A binder for this site on the thiamine biosynthesis protein ThiS, from unclassified Gammaproteobacteria, had to cover a chemically mixed surface: aliphatic side chains on short strands, bordered by loops bearing aromatic rings, prolines and charged groups. The problem was to bury the nonpolar parts without leaving polar groups short of partners.

The target sequence: MRITLNNEIMELDDDHSLLAVLTKRGFDQAYYAAAVNRHFIPRSLHGETLLKEGDVIEIISPMQGG

The starting design, an 82-residue minibinder: PIVITEEVMDAIVEKNLAKAVRLLKAMMAAYQKVKKDPELRKQKTITVTVDGETYVFSRSKAEELIDLLAKKVTEERAKLAQ

Predicted starting complex, target first:
Amino acid sequence: MRITLNNEIMELDDDHSLLAVLTKRGFDQAYYAAAVNRHFIPRSLHGETLLKEGDVIEIISPMQGG
Amino acid sequence: PIVITEEVMDAIVEKNLAKAVRLLKAMMAAYQKVKKDPELRKQKTITVTVDGETYVFSRSKAEELIDLLAKKVTEERAKLAQ
Repeated sequence: MRITLNNEIMELDDDHSLLAVLTKRGFDQAYYAAAVNRHFIPRSLHGETLLKEGDVIEIISPMQGG
Repeated sequence: PIVITEEVMDAIVEKNLAKAVRLLKAMMAAYQKVKKDPELRKQKTITVTVDGETYVFSRSKAEELIDLLAKKVTEERAKLAQ
């Protein structure tokens, strides 16, 4: 399954949760904000937010360049 | 120092979204340092500087305030992107 993360296409294997994407990209080490298809997703919901093909994820973090 | 309230957030987001994003990132970075440093956790407030201005917010409400600003920034970005 393919999604877009900050203008970069990313392939997901078996865990399609927003939390899995954030962990794979190393965001588990920082406080951050995430949106799916331009809707803000509170941090408490990242683990239960399931992504679908073509979803667009935007992340704001002080530790990542954009 | 300027106390970070919802009204302050709304004003910054409306007038200068880029500054709002810089403030959000500064709050995140400062809060992360507090989470990792037991001595900083003794302080009741967190202070950040953005564009030469000093802002202050409650450590006990830091996550709530960061999420609130993040939501406002996300909504404003969505409006500008259509």

Every structure here was computed, and each gain or loss reflects a prediction about the interface, not a measured affinity. The starting design met the target with its second helix, including Leu24, Lys25 and Met28, and its fourth, from Glu63 to Ala81. All substitutions were made in the binder, each trial starting from the running best and being compared with it.

Trial 1, K71R, produced no appreciable predicted change. The binder's Lys71, on the fourth helix, had rested against the target's Phe40, and arginine did the same. Both offer a long hydrocarbon stem to an aromatic ring, which probably made them interchangeable. The starting design remained the running best.

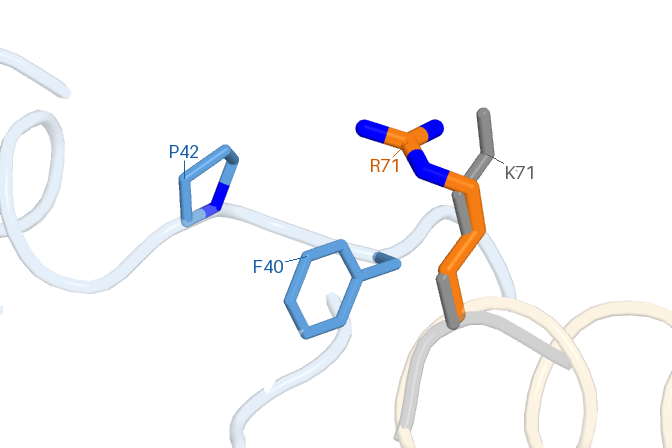
K71R beside the target's Phe40 and Pro42, with the old side chain in gray, the new one in orange and target residues in blue. Throughout, dashed lines are the polar contacts of just the one model drawn; the discussion ignores those that don't recur across predictions.

Trial 2, L24Y+A81P, brought a large predicted loss. The binder's Leu24 had contacted the target's Ile60, and Ala81 the target's Arg38, but the variant could not be placed reliably. Tyrosine may have been too bulky, or proline may have disturbed the end of the fourth helix; the trial could not separate them.

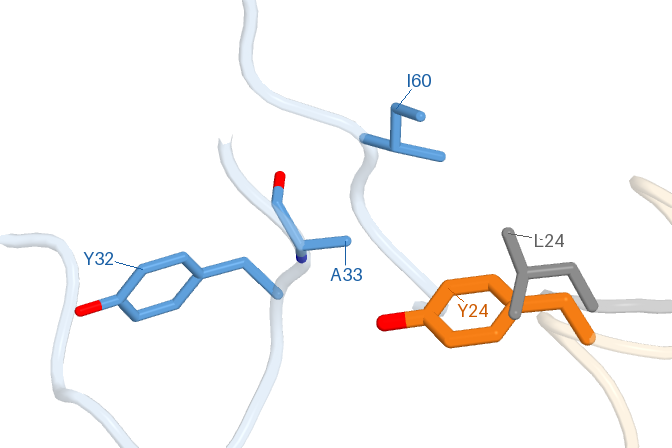
L24Y with the target's Tyr32, Ala33 and Ile60.

In trial 3, M28E+D67L, the predicted loss was large. The binder's Met28 had spanned the target's Tyr31, Tyr32, Ala33, Ile60 and Pro62, while Asp67 lay against the target's Phe40. No dependable binding geometry emerged. Burying a carboxylate in that largely nonpolar patch would be costly, although the leucine may have contributed too.

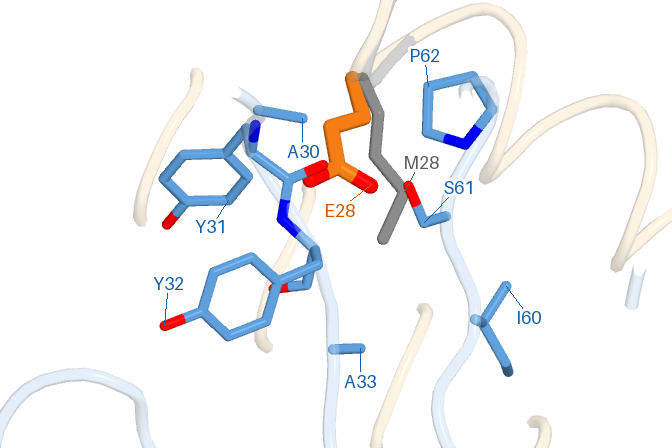
M28E, overlaid on the earlier design's pose, among the target's Tyr31, Tyr32, Ala33, Ile60 and Pro62.

Trial 4 combined I66V+R77A and gave a large predicted loss. Both substitutions shortened fourth-helix side chains: Ile66 had touched the target's Tyr31, and Arg77 the target's Ile60. Reduced coverage at both ends of the site was a plausible cause, but the variant's placement was too uncertain to tell.

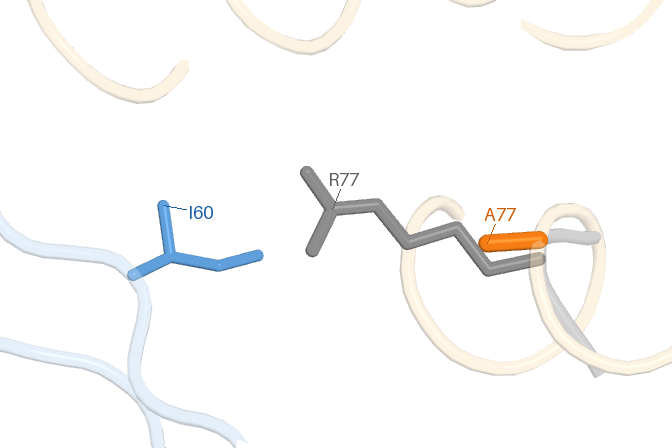
R77A near the target's Ile60, with the variant overlaid on the earlier design's pose.

Q32D+R77W, in trial 5, led to a predicted loss. The binder's Asp32 kept glutamine's contact with the target's Ala30 and added a hydrogen bond to the backbone of the target's Tyr31. Trp77 lay against the target's Ile60, as arginine had. These contacts did not explain the loss, and the pair was dropped.

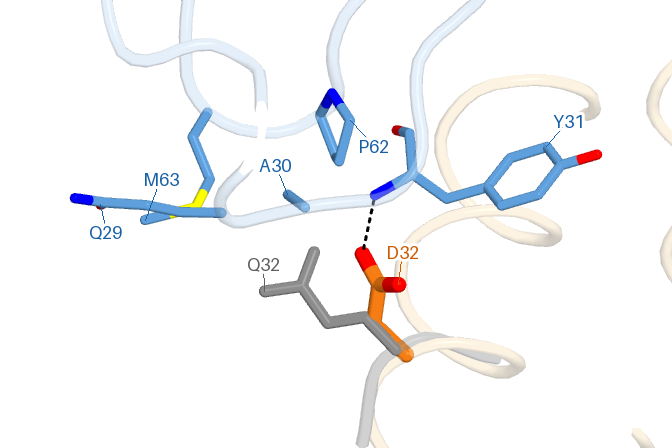
Q32D beside the target's Gln29, Ala30 and Tyr31.

Trial 6 tested M28I, and the prediction stayed about level. Isoleucine kept the target's Ile60 and Pro62 and added Ser61, but no longer reached Tyr31, Tyr32 or Ala33. The binder's Glu63 gained a backbone hydrogen bond with the target's Tyr31, while its Lys25 and Arg77 left Ile60. A shorter, branched hydrophobe was evidently tolerated here, though it was not adopted.

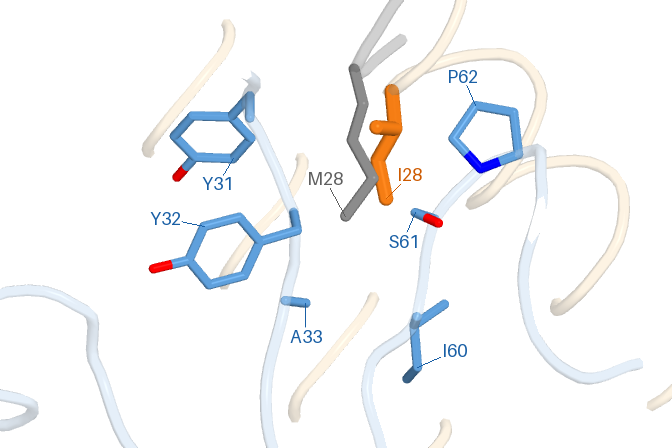
M28I with the target's Tyr31, Tyr32, Ala33, Ile60, Ser61 and Pro62.

With K25R in trial 7, the predicted outcome was essentially unchanged. The binder's lysine had leaned on the target's Ile60, whereas arginine only grazed the stretch from Ile60 to Met63. The binder's Met28 also picked up the target's Ser61. Broader but lighter contact apparently amounted to an even trade, and lysine stayed.

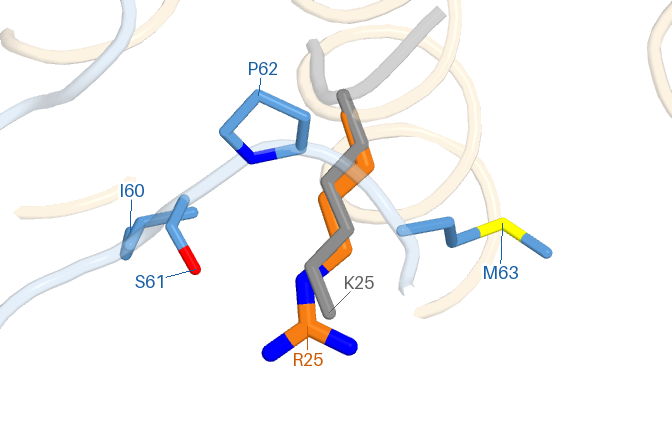
K25R alongside the target's Ile60, Ser61, Pro62 and Met63.

Trial 8, L24G+R77I, resulted in a large predicted loss. Both original side chains had touched the target's Ile60, from different helices, and the variant found no trustworthy pose. Glycine removes leucine's nonpolar surface and tends to destabilize helices, making it a reasonable suspect, but the effect of the isoleucine was not isolated.

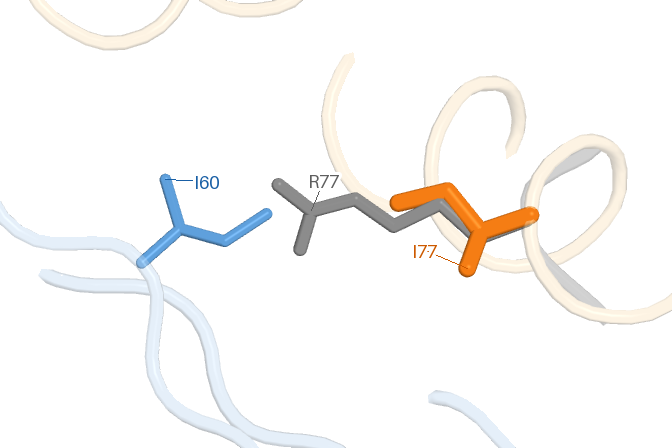
R77I and the target's Ile60, with the variant placed on the earlier design's pose.

Trial 9 paired K25R+A78K, with no clear predicted difference. The binder's Arg25 now settled against the target's Ile60 and Met63, and Met28 again reached the target's Ser61. Lys78 touched the target's Arg38, as alanine had. The like charges carried no evident penalty, perhaps because their tips could reach solvent. Neither substitution was kept.

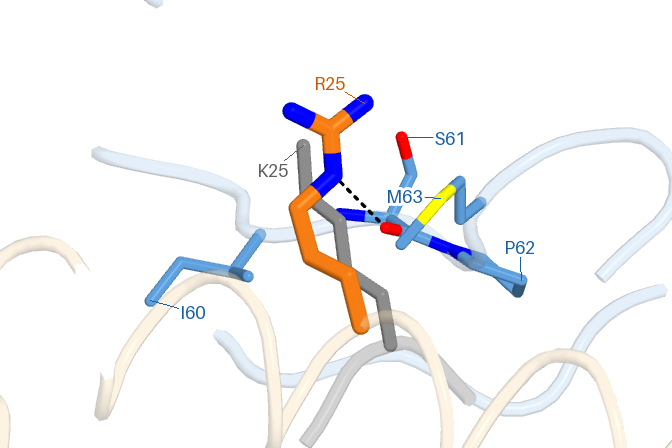
K25R with the target's Ile60, Ser61, Pro62 and Met63.

Trial 10, T74I, delivered a predicted gain. The binder's threonine had sat against the target's His39 and Phe40; isoleucine kept Phe40 and exchanged His39 for Ala35 and Ile60. Replacing a hydroxyl with hydrocarbon probably suited this nonpolar patch between strands and loop. Elsewhere, the binder's Met28 gained the target's Ser61, and Arg77 lost Ile60. This variant became the running best.

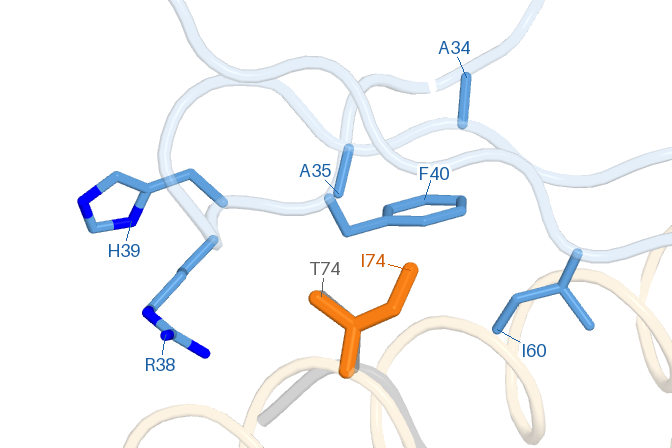
T74I among the target's Ala35, His39, Phe40 and Ile60.

For E63D+A78S, trial 11 returned a predicted loss. The binder's Asp63 hydrogen-bonded to the target's Tyr31, against which glutamate had packed, and Ser78 scarcely reached the target's Arg38. The binder's Arg77 formed a salt bridge with the target's Glu58, while Met28 lost Ser61. The new polar interactions may not have compensated for the lighter packing.

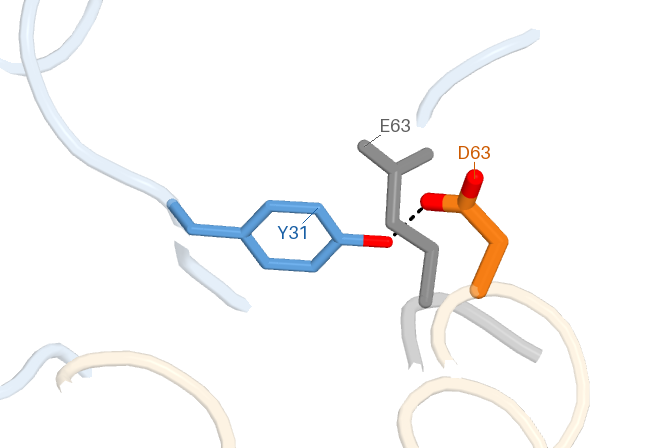
E63D next to the target's Tyr31.

Trial 12 introduced K25Y+Q32Y, and a predicted loss followed. The binder's Tyr25 added the target's Ser61 to lysine's contacts with Ile60 and Pro62. Tyr32, replacing a glutamine that only brushed the target, packed against the target's Ala30 and hydrogen-bonded to the Gln29 backbone. The binder's Met28 lost Ser61, but the contacts offered no clear explanation.

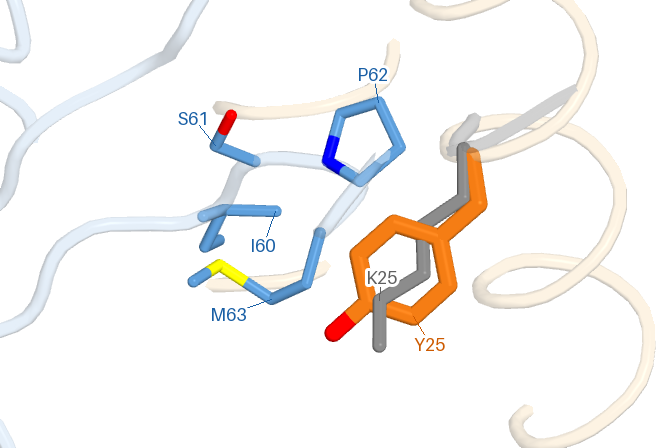
K25Y against the target's Ile60, Ser61 and Pro62.

Trial 13, Y31M+K33R, yielded a predicted gain. On the second helix, the binder's Met31 contacted the target's Tyr31 just as the tyrosine it replaced had done. Neither lysine nor arginine at binder position 33 touched the target consistently. Flexible methionine might have fitted the ring better, but the unchanged contacts left the cause open. Both substitutions entered the running best.

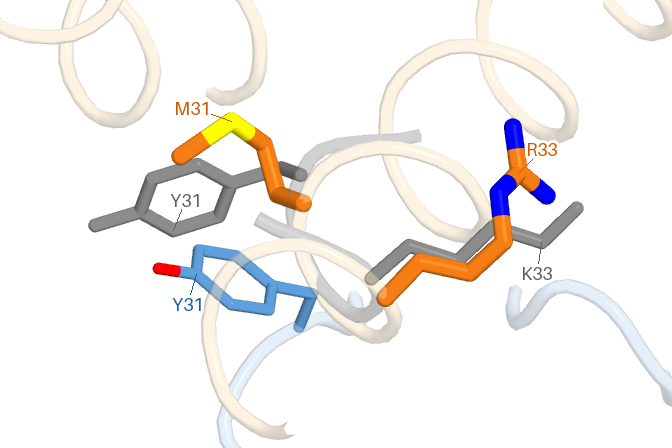
Y31M+K33R with the target's Tyr31.

The outcome of trial 14, K25H+A81S, was a predicted loss. The binder's His25 kept the target's Pro62 and hydrogen-bonded to the Ser61 backbone, but gave up Ile60. Ser81 replaced alanine's packing against the target's Arg38 with a hydrogen bond. Such bonds must compete with water, and these may have been worth less than the packing they displaced.

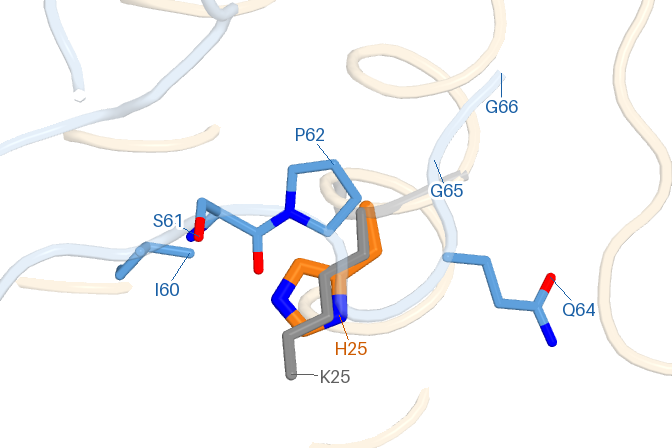
K25H near the target's Ile60, Ser61, Pro62 and Gly66.

Trial 15, V21T+D67E, registered a predicted gain. The binder's Glu67 retained aspartate's contact with the target's Phe40, reached Pro42 and hydrogen-bonded to the Arg43 backbone, while Thr21 gave up valine's contact with the target's Gly66. The binder's Arg77 regained the target's Ile60, though Met28 lost Ala33 and Ala70 lost Phe40. Glutamate's longer reach was a plausible explanation, but it was not tested alone. Both were carried forward.

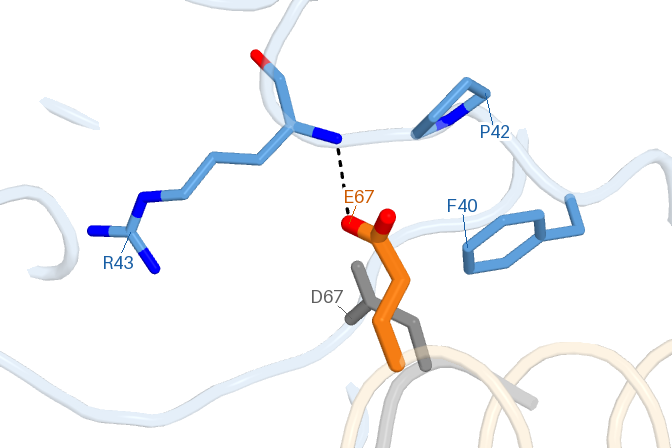
D67E with the target's Phe40, Pro42 and Arg43.

E76R, in trial 16, left the prediction much as it was. Neither side chain at this fourth-helix position made lasting contact with the target, which probably explained why reversing the charge mattered so little. The binder's Gln32 gained a hydrogen bond to the backbone of the target's Tyr31, but the running best stood.

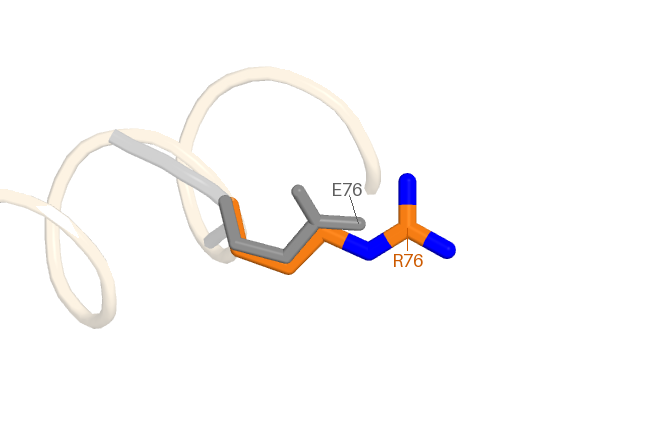
E76R, with no target residue close enough to be drawn.

Trial 17, I74G+A81K, incurred a large predicted loss, and the model could not settle on a credible complex. Glycine removed the binder side chain that had linked the target's Ala35, Phe40 and Ile60, a likely cause given trial 10. Lys81 also put a positive charge where alanine had met the target's Arg38, and may have shared responsibility.

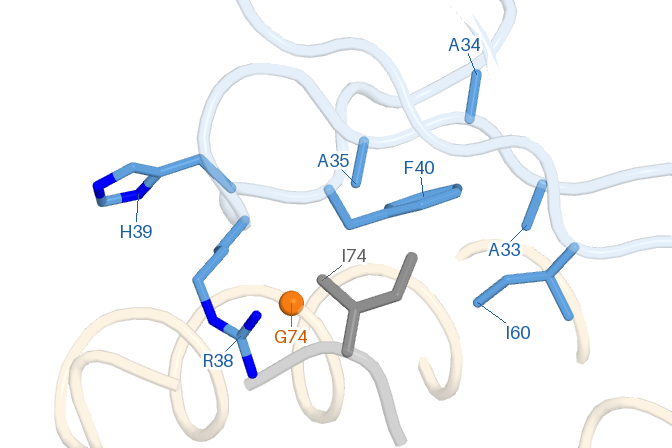
I74G among the target's Ala35, Phe40 and Ile60.

In trial 18, A70L+R77T produced a large predicted loss. The binder's Ala70 had only skimmed the target's Ala33 and Phe40, and Arg77 had lain against the target's Ile60. The variant had no reliable pose. Leucine may have crowded a space that suited alanine, or threonine may have lacked arginine's reach.

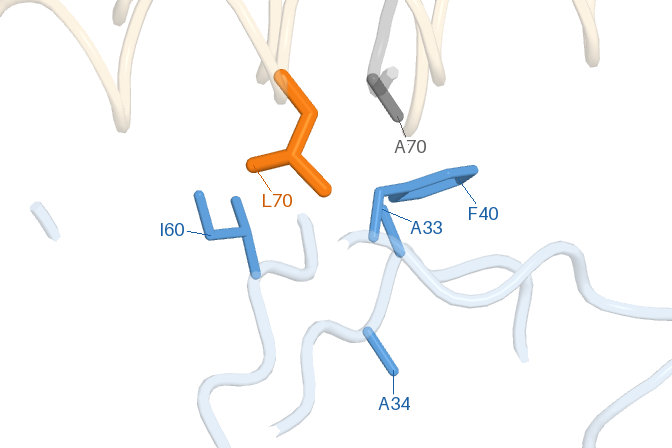
A70L near the target's Ala33, Ala34, Phe40 and Ile60.

Trial 19, M28I+K35L, came out as a predicted loss. The binder's Ile28 held the target's Tyr31, Tyr32 and Pro62 but lost Ile60 and Ser61, and Leu35 could not reproduce lysine's hydrogen bond to the target's Gln29 backbone. The binder's Arg77 also left Ile60. New contacts from the binder's Gln32, Glu63 and Ala70 to the target's Pro62, Arg43 and Phe40, respectively, did not compensate, even with Glu63 forming a salt bridge. Since M28I alone had been neutral, suspicion fell on K35L, although the surrounding design had changed since then.

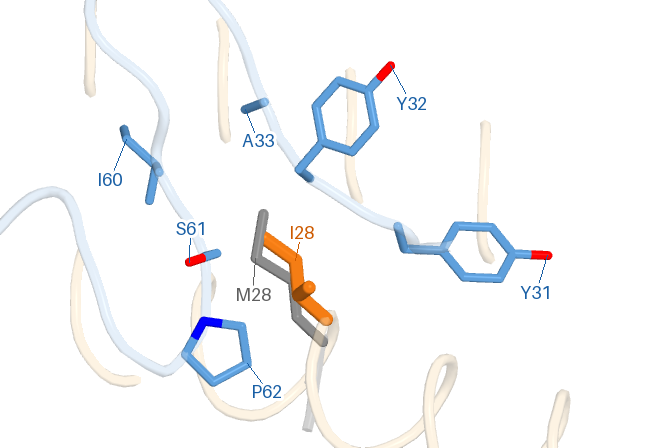
M28I among the target's Tyr31, Tyr32, Ile60, Ser61 and Pro62.

The best design overall came from trial 15 and carried V21T+Y31M+K33R+D67E+T74I. It showed a large predicted gain over the start, with a confidently modelled interface.

Its sequence: PIVITEEVMDAIVEKNLAKATRLLKAMMAAMQRVKKDPELRKQKTITVTVDGETYVFSRSKAEELIELLAKKVIEERAKLAQ

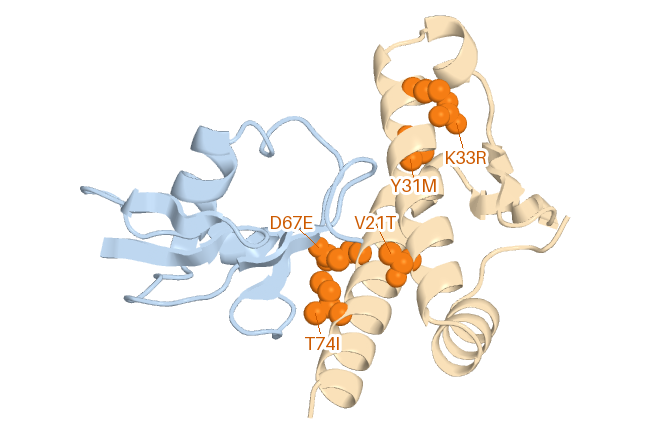
The final complex, with the target in pale blue, the binder in pale orange and the side chains that differ from the start as orange spheres.

The predictions favored a nonpolar core over the target's Ile60, Phe40 and Pro62. On the binder, that meant isoleucine at 74, the only substitution to give a predicted gain alone, with leucine at 24 and a hydrophobe at 28, preferably methionine in the final setting. Around that core, they favored methionine at 31 against the target's Tyr31, lysine or arginine at 25 and 71, and long side chains able to reach the target's backbone: Lys35 toward Gln29 and Glu67 toward Arg43. Alanine remained the best-supported choice at binder positions 70 and 81, and Arg77 was worth keeping, since every variant replacing it fared worse, though its own contact came and went.

Most of these preferences rested on paired substitutions, as did the warnings. The predictions disfavored variants with glycine at 24 or 74, a bulky ring at 24, a negative charge at 28, leucine at 70 or proline at 81, along with those that traded packing for hydrogen bonds or salt bridges at the rim.